Biochemist: How does a binder cover a greasy patch bordered by charged and polar side chains? That is the problem this site poses, on a bacterial restriction endonuclease type IV Mrr domain-containing protein.

The target is: MATAAAYEKMIKSLQWDGLRSLWHNIESRNTPEWDAGRAFEYLVLRAFELDGAEVKWPYRVKLFGEEVEQVDGVIYSSGLSCLVESKDFADGVNVDIAPIAKLRSQLLRRPGGTLGLVFSRTGFTDPARYLSYFSSPQTVLLWNGEEVKYALEKEAICEFLTLKYRGCVEDGLPDYDVRERDIP

The starting 71-residue minibinder is: PEWEDKSDDAKADDDEAADGGGGNSPADPMRRLRRLLKALRKLLREGDPDVDAEFLKETIVMVKRVIRAMQ

Predicted starting complex, target first:
């Protein structure tokens, strides 16, 4: 089993073509050098890093000497500060309400305006999508696998983050699908 | 407490059938809200320490109010 440092080294060796190849392998369930779910977690962060965002790789938070949280990453892009949760469930298994509720709870200990981003390769259940509508004053944006794939094709995931955030501001839809608008 | 499961809310449990099958009315907001209500109650009962229980309770109350307004 590779360590976190080994995963970070592996993913940082990949440019856009390498990420698209890795995405294909993730979709084909063929990532033998990665522990379950890790390839997807690191792919998402690398896509932001390649597109110019500052990222903090997966880490654990301690309070008073005790581990209280595990965070899949942090993204700083275009004035947005984001906590990341990534889920790579089996095909046909969608993310339900628990990951959204958990990330929303973590946001309570962050500065106002910090966003939550949940990435699900397989998508979300209807209850999960509806829960995101009730998460105010915290904002939890929902990304499905088709959006991730599209962002990898366009090499513009930071612009898509901004588009998704603006869709949430303008229409109140944290699950606004970035594929509904072309980036110029 | 308003967020508690009461017998008057039993109708929320009846909408789960065939959900995995994708019925003819996928945009039925009443059914979707009742599914959310059921999921919230389940998550609250599980007592996950990483989840803000007060958020779950407040959301349950809000969803129940929306459901009643739509009836």
């Amino acid at each position: 089993m590779a360590t976190a440092a080994a995963y970070e080294k592996m993913i940082k060796s990949l440019q856009w073509d390498g990420l698209r190849s890795l995405w294909h392998n993730i979709e084909s369930r063929n990532t033998p050098e990665w522990d379950a779910g890790r390839a997807f977690e690191y792919l998402v962060l690398r896509a932001f890093e390649l597109d110019g965002a500052e990222v903090k790789w997966p880490y654990r938070v301690k309070l008073f000497g005790e581990e209280v949280e595990q965070v899949d990453g942090v993204i700083y892009s275009s004035g947005l500060s984001c906590l990341v949760e990534s889920k790579d469930f089996a095909d046909g298994v969608n993310v339900d309400i628990a990951p959204i509720a958990k990330l929303r709870s973590q946001l309570l200990r962050r500065p106002g305006g910090t966003l939550g981003l949940v990435f699900s390769r397989t998508g979300f259940t209807d209850p999960a999508r509806y829960l995101s509508y009730f998460s105010s004053p915290q904002t939890v944006l929902l990304w499905n696998g088709e959006e991730v794939k599209y962002a990898l094709e366009k090499e513009a995931i930071c612009e898509f983050l901004t588009l998704k955030y603006r869709g949430c501001v303008e229409d109140g839809l944290p699950d606004y699908d970035v594929r509904e608008r072309d980036i110029p | 407490p308003e967020w508690e499961d009461k017998s008057d809310d039993a109708k929320a449990d009846d909408d789960e059938a065939a959900d995995g099958g994708g019925g003819n009315s996928p945009a039925d907001p009443m059914r979707r809200l009742r599914r959310l209500l059921k999921a919230l109650r389940k998550l609250l009962r599980e007592g996950d320490p990483d989840v803000d229980a007060e958020f779950l309770k407040e959301t349950i109350v809000m969803v129940k109010r929306v459901i009643r307004a739509m009836q």

Structural biologist: Every structure and outcome here is computed, not measured. The binder lays its second and third helices, and the loop between them, against a surface that includes the target's I97, Y130, L131 and F134. All swaps are in the binder, each made on the best design so far and judged against it.

Biochemist: Rate the first round, V51Q with D52F: helps, hurts, or neutral?

Structural biologist: It hurts predicted binding badly. In the loop, V51 rests on the target's A101 and K102, while D52 touches target L108 and hydrogen-bonds through its backbone to target S105. The variant has no reliable placement, and neither swap can be blamed alone.

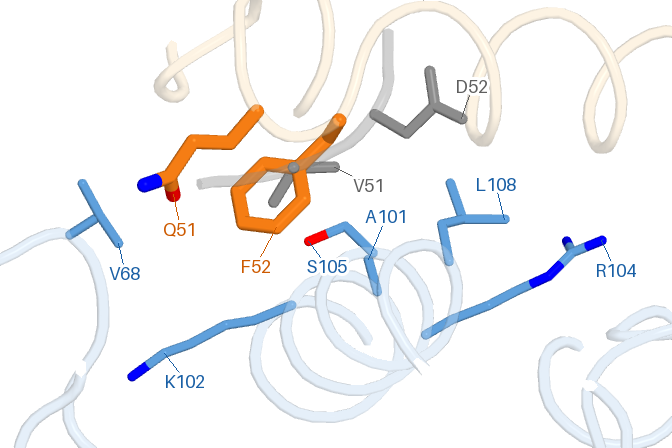
V51Q and D52F near target A101, K102, S105 and L108, with old side chains gray, new ones orange and target residues blue. These views use one predicted model apiece and draw its polar contacts as dashes; a bond that most other predictions lack is treated as absent in the text.

Biochemist: Does A39S improve affinity?

Structural biologist: No, predicted affinity is about steady. Both side chains reach the target's I97 from helix 2, so a small hydroxyl seems tolerated. Alanine stays.

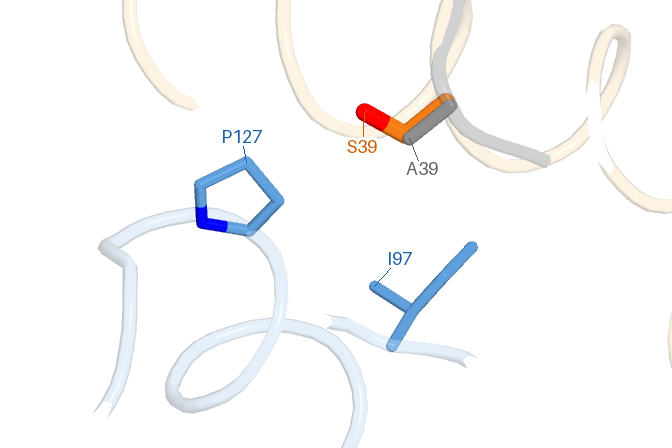
A39S with target I97 and P127.

Biochemist: What happens to affinity with D50P?

Structural biologist: It is predicted to fall sharply. Loop residue D50 only grazes the target's V68, K102 and S105, yet the variant cannot be placed confidently. Proline's ring may forbid a backbone shape the loop needs.

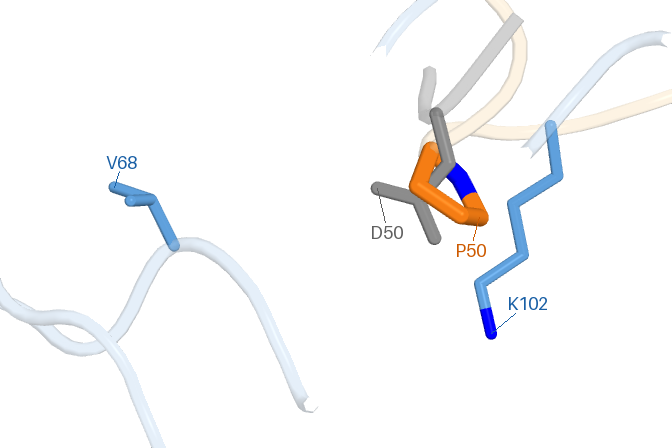
D50P with target V68 and K102.

Biochemist: What's the binding outcome of L43N with D52N?

Structural biologist: A large predicted reduction, with no dependable bound structure. L43, in helix 2, covers the target's I97 and A98, which probably suit a polar amide poorly. The change at D52, beside target S105 and L108, may also contribute.

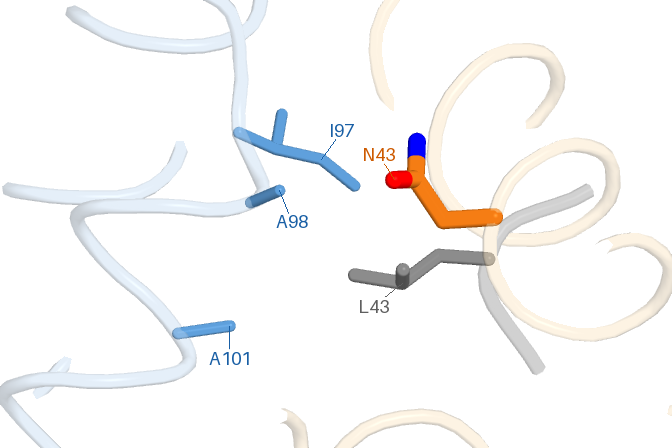
L43N with target I97, A98 and A101.

Biochemist: Does T59W affect binding?

Structural biologist: It seems to: modelled binding weakens. T59, in helix 3, sits against the target's F134. Tryptophan may be too bulky there, though its placement is uncertain.

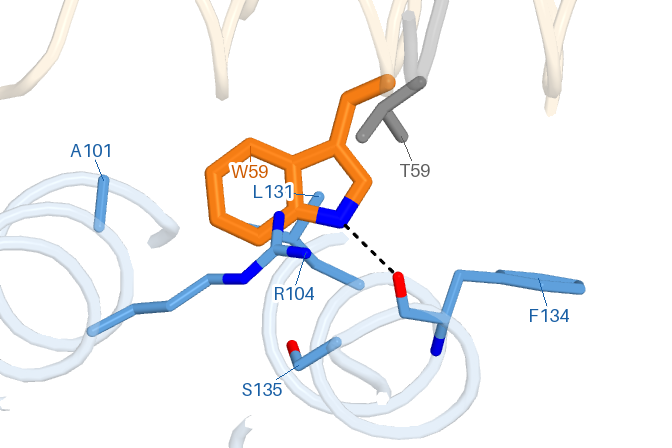
T59W with target R104, L131 and F134.

Biochemist: Does M62R lose or gain affinity?

Structural biologist: It gains predicted affinity. Methionine in helix 3 leans on the target's F134; arginine keeps that contact and adds a hydrogen bond to the same residue's backbone. Its long stem and polar tip apparently both find a use. M62R is carried forward.

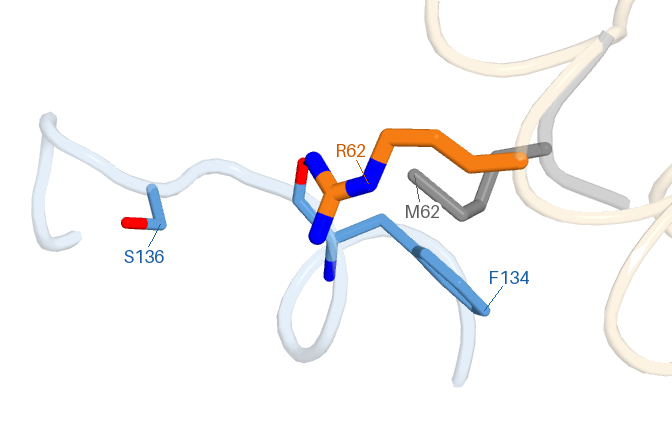
M62R with target F134 and S136.

Biochemist: How do you rate V51E?

Structural biologist: It hurts greatly in the prediction, leaving no convincing complex. Valine's fit against the target's A101 and K102 probably depends on nonpolar contact, which glutamate replaces poorly even with a lysine nearby.

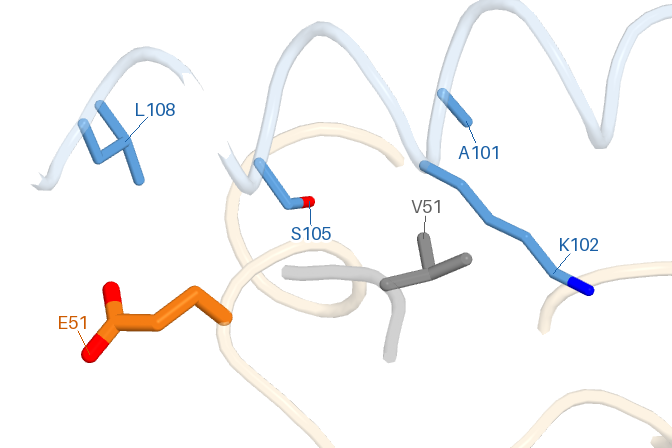
V51E laid onto the earlier design's pose, with target A101, K102, S105 and L108.

Biochemist: Does A17D improve affinity?

Structural biologist: No, computed affinity hardly moves. Neither residue at this loop position makes lasting contact with the target, and the swap is dropped.

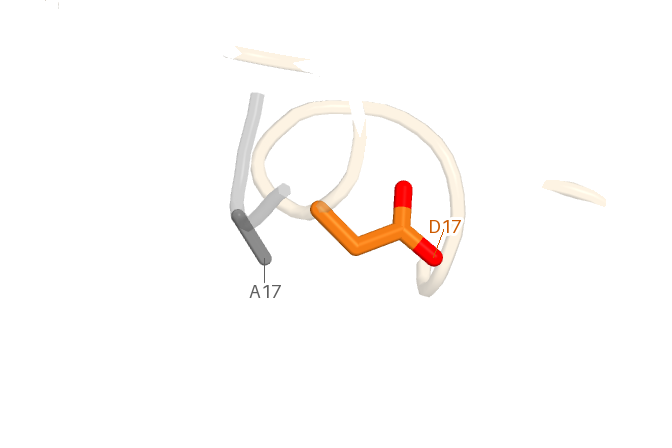
A17D, with the old binder laid onto the new pose and no target residue close enough to draw.

Biochemist: What happens when L40H and D50E come in together?

Structural biologist: Expected affinity falls steeply. Beforehand, L40 in helix 2 brushes the target's I97 and L131, and D50 lies against target K102; afterwards the binder's position is unclear. Polar histidine may suit those greasy neighbours poorly, but this round doesn't separate the swaps.

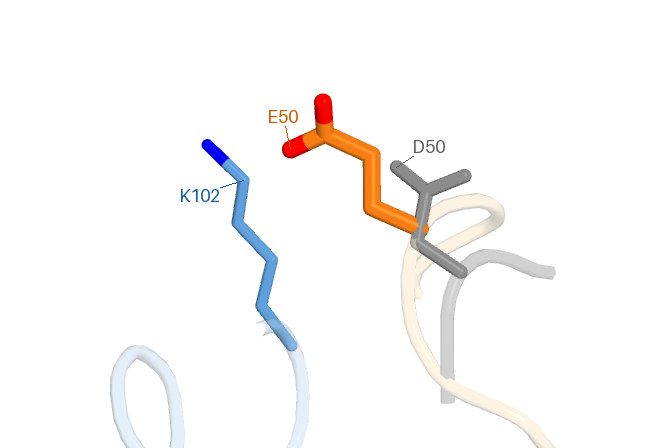
D50E with target K102.

Biochemist: What's the outcome of F55Q?

Structural biologist: A predicted improvement. Phenylalanine in helix 3 contacts the target's R104, L131 and S135. Glutamine lies along target R104 and L108 and hydrogen-bonds to target S105 and Q138, suggesting that this polar border rewards an amide over a ring.

Its neighbours adjust too. The binder's T59 and R62 stop packing against target F134. T59 gains a hydrogen bond to target R104, and R62 gains one to the backbone of target S136, while approaching R104's like charge. F55Q joins M62R in the best design so far.

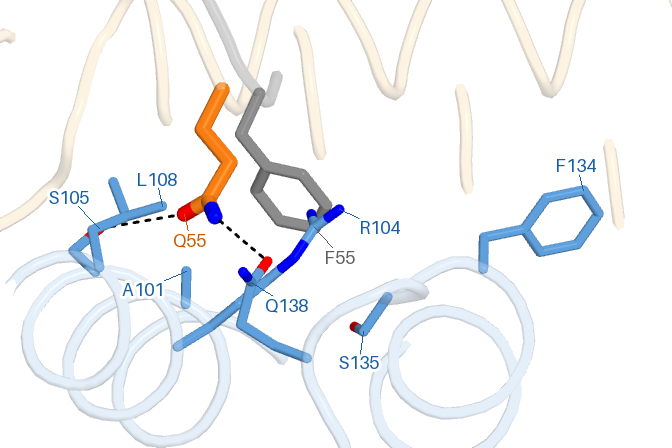
F55Q with target R104, S105, L108, S135 and Q138.

Biochemist: Does L43D affect binding?

Structural biologist: It seems to: predicted binding weakens greatly. Aspartate still touches the target's I97 but loses A98, and the salt bridge from binder D48 to target K102 disappears. Pressing a charge onto nonpolar surface is probably costly.

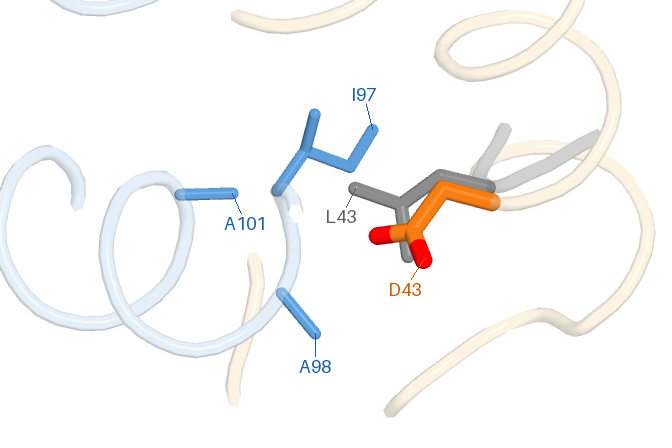
L43D with target I97, A98 and A101.

Biochemist: Does V63W lose or gain?

Structural biologist: It loses a lot of predicted affinity. Tryptophan, like valine, meets the target's F134 from helix 3, but binder L36 and V66 come off that ring, and Q55 loses its hydrogen bond to target S105. The extra bulk seems to displace its neighbours.

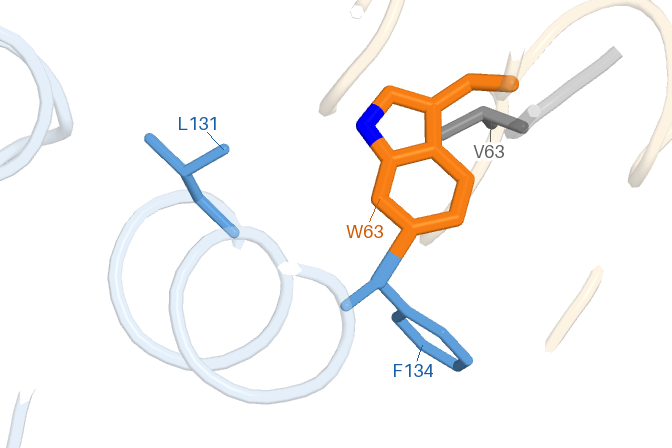
V63W with target L131 and F134.

Biochemist: Is T59G helpful, harmful or neutral?

Structural biologist: Harmful, by the prediction. Glycine gives up threonine's hydrogen bond to the target's R104, and binder L36 and V63 lose contact with target F134. Glycine may also loosen the helix.

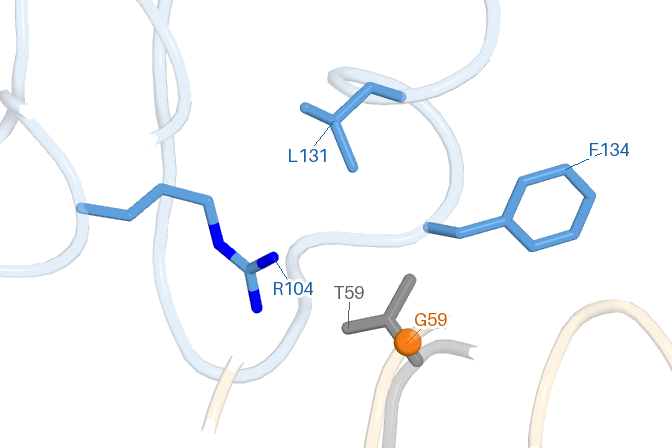
T59G with target R104, L131 and F134.

Biochemist: Does D50S improve affinity?

Structural biologist: No, modelled affinity is about the same. Aspartate rests on the target's K102, whereas serine only skims K102 and S105, and binder D48 loses its salt bridge to K102. The charge at position 50 looks dispensable, but D50 stays.

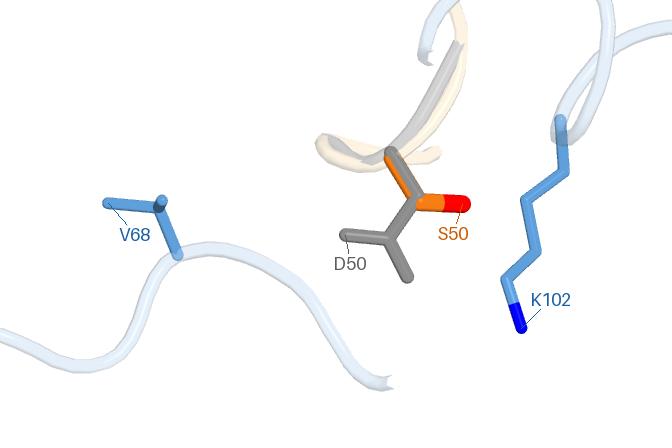
D50S with target V68 and K102.

Biochemist: What happens with L36M plus R62V?

Structural biologist: Predicted affinity plunges, and no trustworthy arrangement emerges. L36, in helix 2, nestles among the target's P127, Y130, L131 and F134, while R62 hydrogen-bonds to the backbone of target F134 and S136. Valine's side chain cannot make those bonds, and methionine may fit less well; either could be responsible.

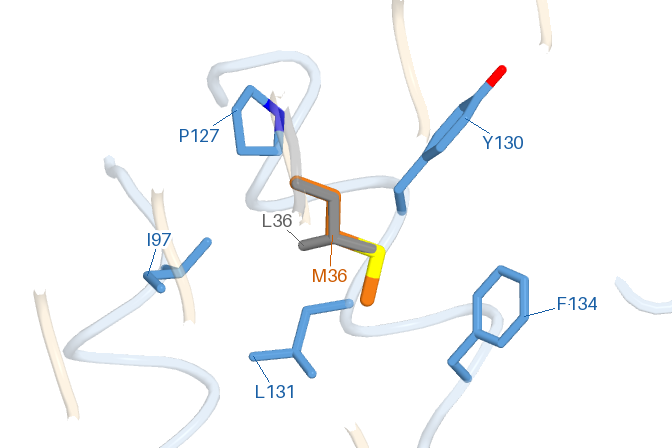
L36M with target P127, Y130, L131 and F134.

Biochemist: What's the outcome of G21R with P29I?

Structural biologist: An improvement in computed binding, so both are kept. Loop position 21 has no persistent target contact before or after. In helix 2, I29 just reaches the target's Y130, where proline made no steady contact. Elsewhere, binder D19 now touches target T125 and hydrogen-bonds to the backbone of target D126, while the binder's G20 backbone also bonds to D126. The gain may come from the loop settling differently, but neither swap can take the credit alone.

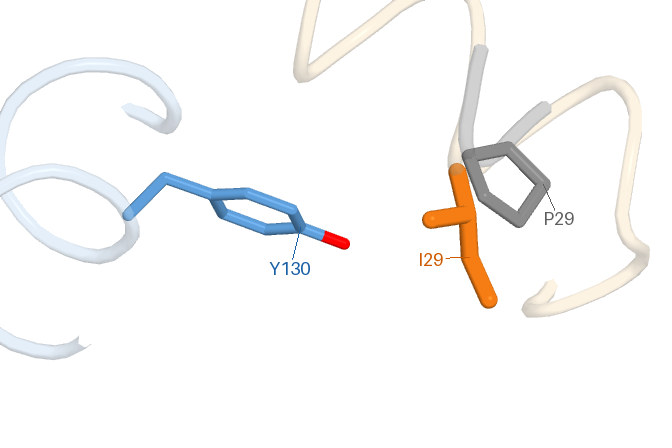
P29I with target Y130.

Biochemist: Which design is best overall?

Structural biologist: The one carrying G21R, P29I, F55Q and M62R. It is predicted to bind far better than the start, with a confidently modelled interface.

Its sequence is: PEWEDKSDDAKADDDEAADGRGGNSPADIMRRLRRLLKALRKLLREGDPDVDAEQLKETIVRVKRVIRAMQ

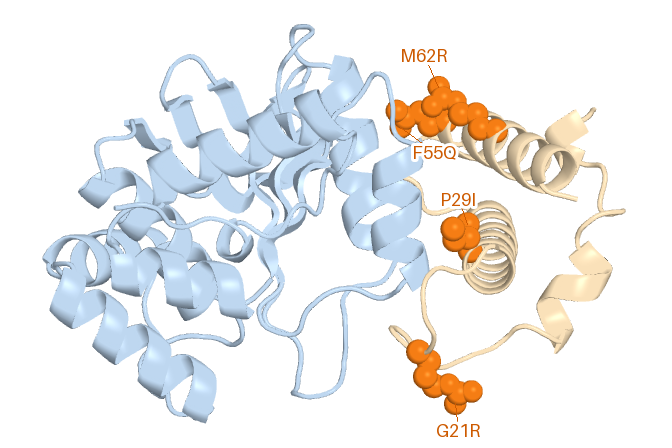
The whole final complex, target pale blue and binder pale orange, with side chains that differ from the start as orange spheres.

Biochemist: So what does this target want from a binder?

Structural biologist: The predictions favor a nonpolar core of moderately sized side chains. Binder L33 and L36 cover the target's Y130 and F134, with binder V63 and V66 also on F134. Binder L43 covers target I97 and A98, and binder V51 meets target A101 and K102.

Around that core they favor polar partners: glutamine at 55 for the target's S105 and Q138, threonine at 59 for its R104, and arginine at 62 for its backbone at F134 and S136. Binder R32 and R35 form salt bridges with target D126, though no round tests them, and R21 and I29 are favored as a pair.

They disfavor negative charge at binder positions 43 and 51, tryptophan at 59 and 63, glycine at 59 and proline at 50.